# Mutating a minibinder against a lamprey lymphocyte receptor

Our target, from a variable lymphocyte receptor B cassette of the sea lamprey: NEVDCQSKGLQAVPPGIPVDTAMLRLDFNKFKSLDATAFEDLGSVTYLGLESAGIESLSEGVFDHFPNLQSLWLNRNVLATLPLGVFDRLTQLDKLYLGTNQITSLPTTVFDRLTQLDKLYLGTNQITSLPT

Our starting binder, 63 residues long: MKVTIKIYEKDGIKVTKIIIEENGRIIPVLEKVGKDIEITNMKKLSPEARKVILKLLLYLLSQ

Modelled complex:
Amino acid sequence: NEVDCQSKGLQAVPPGIPVDTAMLRLDFNKFKSLDATAFEDLGSVTYLGLESAGIESLSEGVFDHFPNLQSLWLNRNVLATLPLGVFDRLTQLDKLYLGTNQITSLPTTVFDRLTQLDKLYLGTNQITSLPT
Amino acid sequence: MKVTIKIYEKDGIKVTKIIIEENGRIIPVLEKVGKDIEITNMKKLSPEARKVILKLLLYLLSQ
């Protein structure tokens, strides 16, 4: 079950995404910011695409709606920082794409809860210091 | 565990590769080509090796 909302000029996540959705594609949109209320609880989603989606900021809890998420694509956005604990509930996450953003620092523990993580992509950012 | 770091230049671009050897396995884990950094095969690593790789990633990103 796939919901494909790529390249629609969206500024907000559409309501009414079916609860049995496995793949949610929101790439190439104009979201700007996504907070904890941006998504409904979508327990079946294993793939979330937010590549090139115009994202400047994320809020704590935004991804808590996806407890079974395995693949998260956040590459090619304009993220400068990440909230503390933003990925902590994604205990099934296998692949995380954060490349080509404007990240200058990462929370020290940002990946600590991702015990299933296999592939991590972080190229082409602006990190200038080690996390503390 | 054994950590092998290979640094060389290909076509004027610095390449760094990191390989973990543990439990009889040779596991290529990290590759940096210019500004591009990726990690793979993390599921094959012990918890101790995963922590080492994540610390090396953050170090390499800061350079």

The site is an exposed strand edge, target Lys119 to Gly123, with neighboring loops and a hydrophobic patch around Leu106 and Phe111. The binder pairs its fourth strand with that edge and lays its helix alongside.

Nothing here is measured: all structures and outcomes are computational predictions. Each trial mutates the best design so far, which we call the parent sequence.

## Trial 1: M42L

We begin in the loop after the binder's pairing strand, where Met42 touches target Leu117 and Asp118 and hydrogen-bonds to Asp118 through its backbone. Scoring M42L suggests essentially unchanged binding. Leucine, also hydrophobic, preserves these contacts, and we keep the starting design.

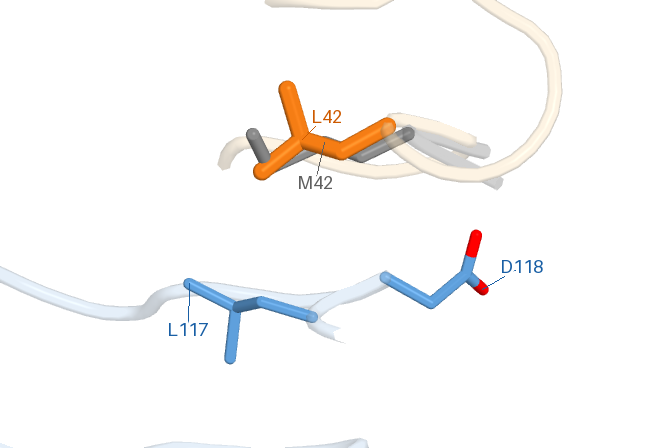
M42L beside target Leu117 and Asp118, with the old side chain gray, the new one orange and target residues blue. The close-ups each come from a single predicted structure, whose polar contacts are dashed; the discussion ignores those that don't recur across predictions.

## Trial 2: R50A/L54Y

In the binder's helix, Arg50 hydrogen-bonds to the backbone of target Leu114 and Leu117, while Leu54 rests against target Phe111. With R50A/L54Y, predicted binding goes down. The binder cannot be placed reliably, so we drop the pair. Alanine cannot make arginine's side-chain bonds and tyrosine may be too bulky, but we cannot separate their effects.

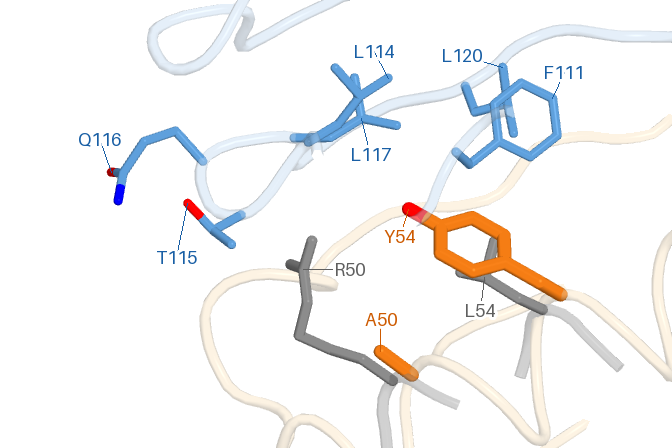
R50A/L54Y near target Phe111, Leu114, Thr115 and Leu117.

## Trial 3: L57A

Further along the helix, Leu57 touches target Leu120 and Leu122. We evaluate L57A, and this binder is predicted to bind far more strongly than the parent sequence. Ala57 makes no consistent target contact, but binder Lys55 now reaches target Pro131, Leu58 reaches Ile127, and Glu38 hydrogen-bonds to Tyr121. Binder Lys43 loses its salt bridge to target Asp94. Perhaps removing bulk lets the helix settle better. We carry L57A forward.

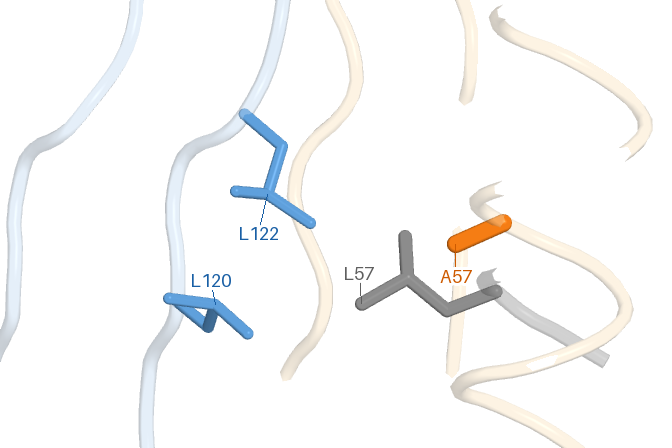
L57A beside target Leu120 and Leu122.

## Trial 4: I39V

Ile39, in the pairing strand, meets target Leu120 through both backbone hydrogen bonding and packing. Scoring I39V suggests poorer binding. Valine, one carbon shorter, keeps the backbone pairing but loses the packing, which may be the cost in this setting. Ile39 stays.

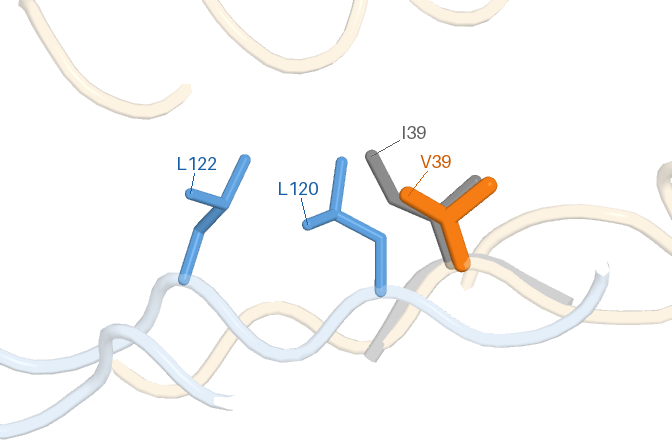
I39V beside target Leu120 and Leu122.

## Trial 5: M42L

We revisit position 42 with Ala57 in place, where methionine touches target Leu120 as well as Leu117 and Asp118. With M42L, predicted binding goes down. Leucine keeps the backbone bonds but misses Leu120, a contact that was not at stake in trial 1, which may explain the difference. Met42 stays.

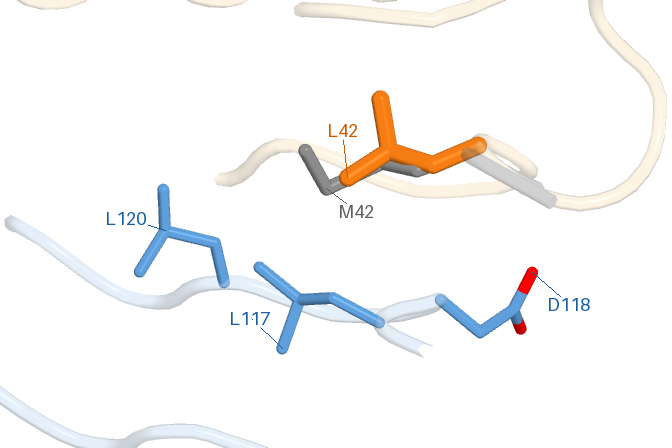
M42L beside target Leu117, Asp118 and Leu120.

## Trial 6: K55I/L58N

Back in the helix, Lys55 touches target Pro131, and Leu58 touches Leu106, Ile127 and Pro131. The K55I/L58N binder is expected to bind about as strongly as the parent sequence. Ile55 only grazes Pro131. Asn58 loses Ile127 but hydrogen-bonds to the backbone of Leu106, possibly offsetting the lost packing. We adopt neither mutation.

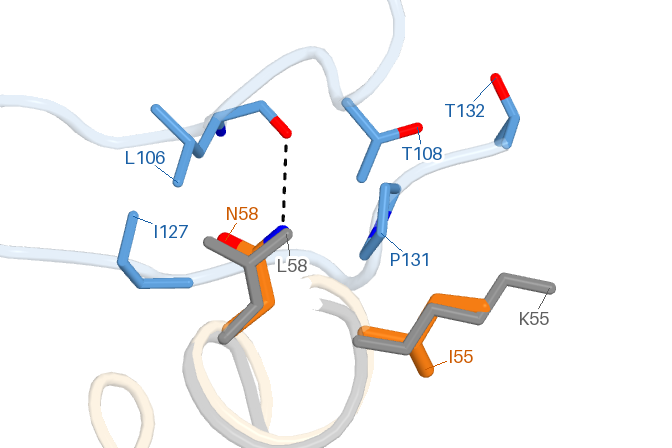
K55I/L58N near target Leu106, Ile127 and Pro131.

## Trial 7: M42L/K55R

Here we replace both Met42, which lies against target Leu117, Asp118 and Leu120, and Lys55, which touches Pro131. Scoring M42L/K55R suggests poorer binding. Arg55 hydrogen-bonds to the Pro131 backbone, while Leu42 again misses Leu120. M42L alone is already unfavorable on this background, so arginine apparently fails to rescue it. The parent sequence stands.

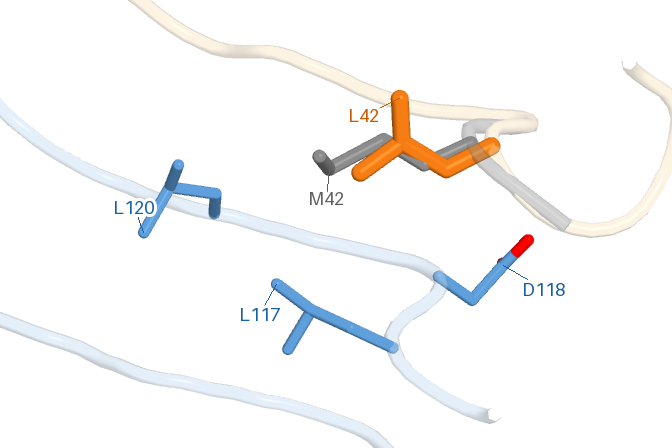
The M42L mutation beside target Leu117, Asp118 and Leu120.

## Trial 8: I37T/R50F

Strand residue Ile37 pairs with the backbone of target Leu122, and helix residue Arg50 bonds to the backbone of Leu114 and Leu117. With I37T/R50F, predicted binding falls sharply. Thr37 keeps the pairing, while Phe50 touches target Phe111 but cannot supply arginine's hydrogen bonds. Their loss is a plausible cause, though threonine may contribute. We discard both.

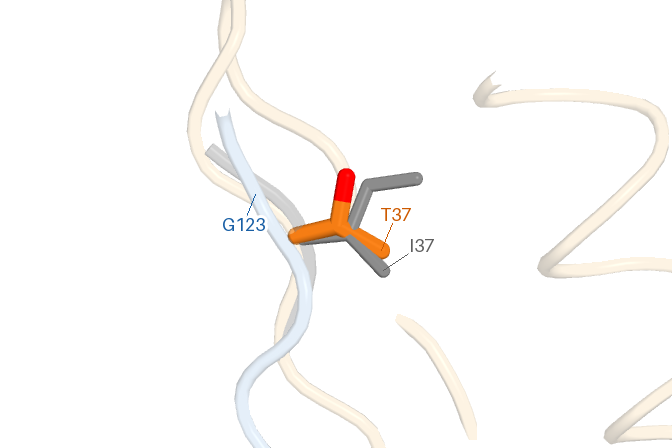
The I37T mutation beside target Gly123.

## Trial 9: L58K

Now we change Leu58 alone, where it sits among target Leu106, Ile127 and Pro131. The L58K binder is predicted to bind far more weakly than the parent sequence. Lysine keeps Leu106 and Pro131 but loses Ile127. Asparagine lost that contact too, so the likelier problem is a long, charged side chain in hydrophobic surroundings. Leu58 stays.

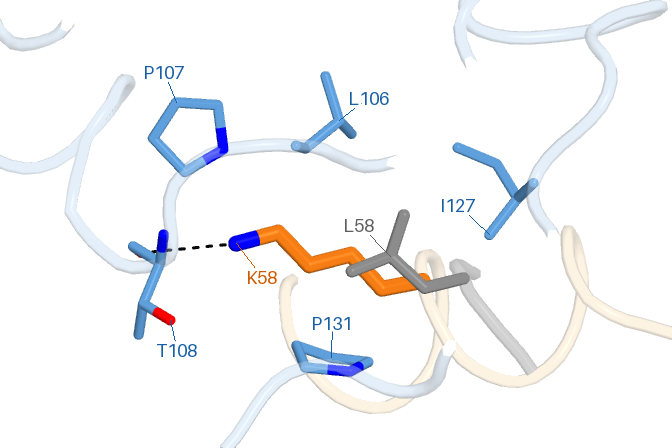
L58K near target Leu106, Ile127 and Pro131.

## Trial 10: D36E

Asp36, at the start of the pairing strand, only brushes target Gly123 and Thr124. Scoring D36E suggests little change in binding. The longer glutamate hydrogen-bonds to Thr124, but such a bond may gain little where water competes for it. We keep Asp36.

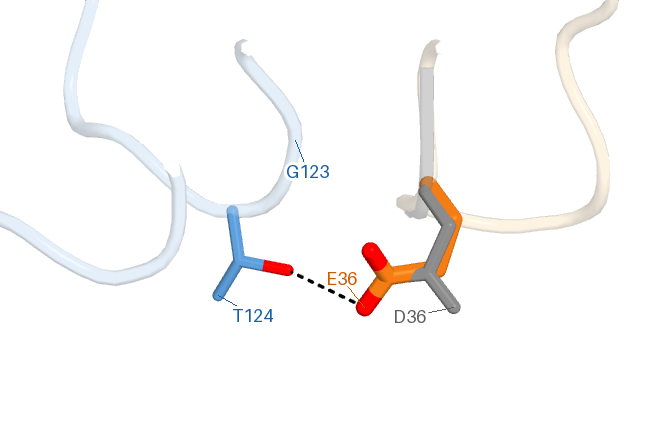
D36E beside target Gly123 and Thr124.

## Trial 11: K35N/E38Q

Loop residue Lys35 pairs with the backbone of target Thr124, while strand residue Glu38 touches and hydrogen-bonds to Tyr121. With K35N/E38Q, predicted binding stays about level. Asn35 retains the backbone bond, and Gln38 still lies against Tyr121 without hydrogen-bonding to it. The two charges seem dispensable, at least together. The parent sequence stands.

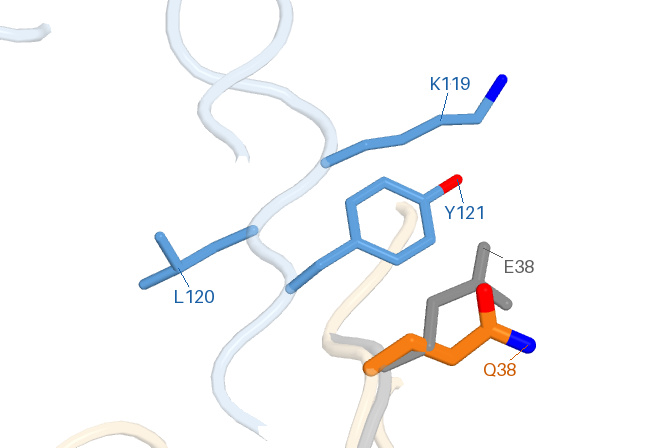
The E38Q mutation near target Lys119, Leu120 and Tyr121.

## Trial 12: M42E

We return to Met42, with its contacts to target Leu117 and Leu120 and its backbone bonds to Asp118. The M42E binder is expected to bind far more weakly than the parent sequence. Glutamate keeps only Leu117, and neighboring binder Lys43 also loses its backbone bond to Asp118. A negative charge between leucines and an aspartate probably dislodges the loop. We discard it.

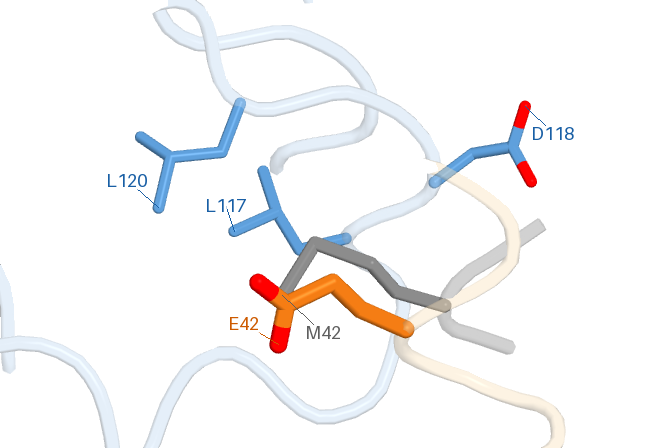
M42E beside target Leu117, Asp118 and Leu120.

## Trial 13: N41H

Next door in the loop, Asn41 makes a backbone-to-backbone hydrogen bond with target Asp118. Scoring N41H suggests roughly unchanged binding. Histidine keeps that bond, presumably because it does not depend on the side chain. Asn41 stays.

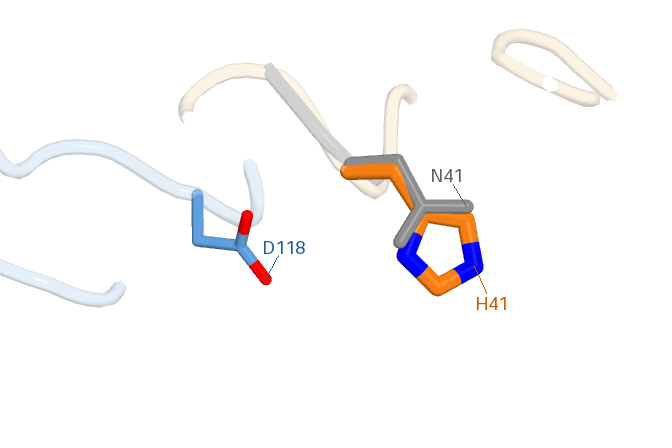
N41H beside target Asp118.

## Trial 14: I37L/I39Y

Both strand isoleucines pair with the target's backbone, Ile37 at Leu122 and Ile39 at Leu120. With I37L/I39Y, predicted binding drops steeply, and no reliable bound arrangement emerges. The pair removes two beta-branched side chains, which suit strands, and adds a large ring. Either could disturb the pairing, and we keep neither mutation.

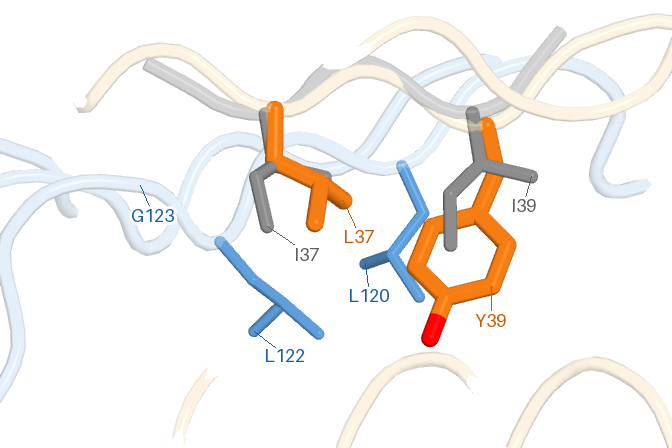
I37L/I39Y near target Leu120, Leu122 and Gly123.

## Trial 15: I39V/M42L

Ile39 and Met42 both touch target Leu120, and each replacement here has been unfavorable alone on this background. The I39V/M42L binder is predicted to bind more strongly than the parent sequence. Val39 now retains its Leu120 packing, and Leu42 holds Leu117 and Asp118. Binder Ile37 gains packing against target Leu122, and Arg50 adds a bond to the Thr115 backbone. Binder Leu58 leaves target Ile127 and Pro131. The two mutations may together allow a fit that neither reaches alone, and we carry both forward.

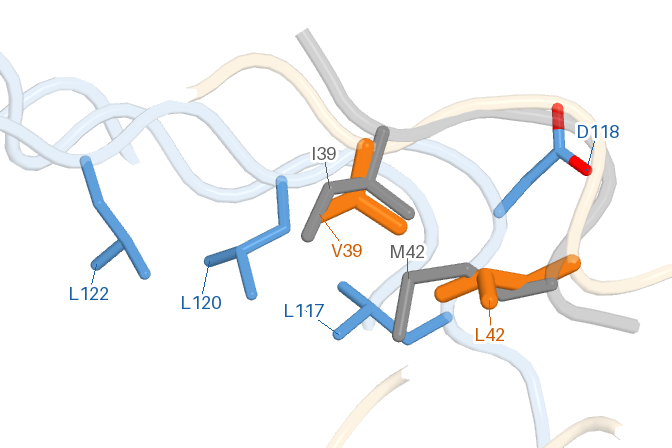
I39V/M42L near target Leu117, Asp118, Leu120 and Leu122.

## Trial 16: L58F

In this parent sequence, helix residue Leu58 lies against target Leu106, Thr108 and Phe111. Scoring L58F suggests much poorer binding. The ring reaches target Leu122 and Pro131, but binder Ile37 loses its Leu122 packing and Arg50 its Thr115 bond. The extra bulk probably shifts the binder out of its fit, so Leu58 stays.

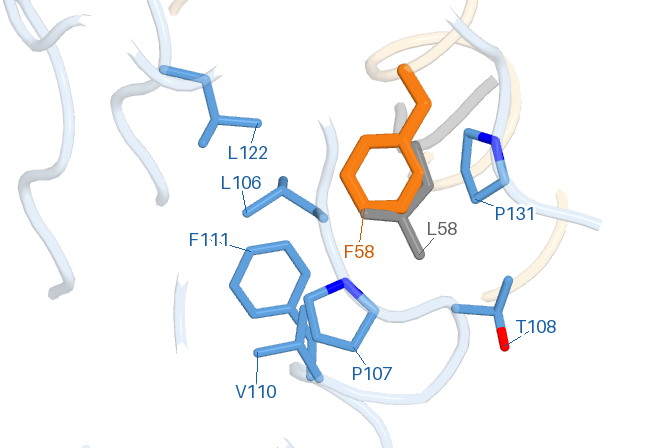
L58F among target Leu106, Thr108, Phe111, Leu122 and Pro131.

## What this target wants

Our best design is I39V/M42L/L57A: MKVTIKIYEKDGIKVTKIIIEENGRIIPVLEKVGKDIEVTNLKKLSPEARKVILKLALYLLSQ

Its modelled interface is confident, and its predicted binding is far better than the starting design's.

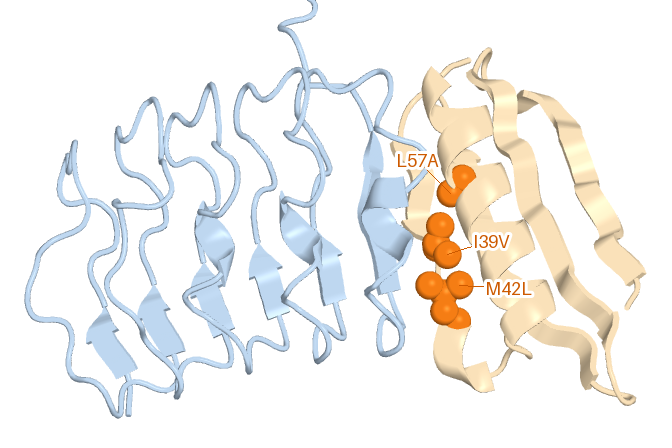
The whole final complex, with the target pale blue, the binder pale orange and the side chains of I39V/M42L/L57A as orange spheres.

The predictions favor backbone pairing from binder positions 37, 39, 41 and 42 to target Leu122, Leu120 and Asp118. They favor beta-branched hydrophobic residues at 37 and 39 and an uncharged, hydrophobic one at 42, with Val39 and Leu42 chosen together. Binder positions 35, 36, 38 and 41 tolerate the polar replacements tried.

In the helix, they favor a small residue at 57 and leucines at 54 and 58 against target Phe111, with Leu61 beside target Leu106. Arginine at 50 bonds to the target's loop backbone and looks worth keeping, although it is never mutated alone. The salt bridge from binder Lys43 to target Asp94 comes and goes without tracking the outcome.

The changes to avoid are glutamate at 42, lysine or phenylalanine at 58 and, less certainly, tyrosine at 39 or 54. Throughout, the predictions favor side chains that fit together over simply adding contacts.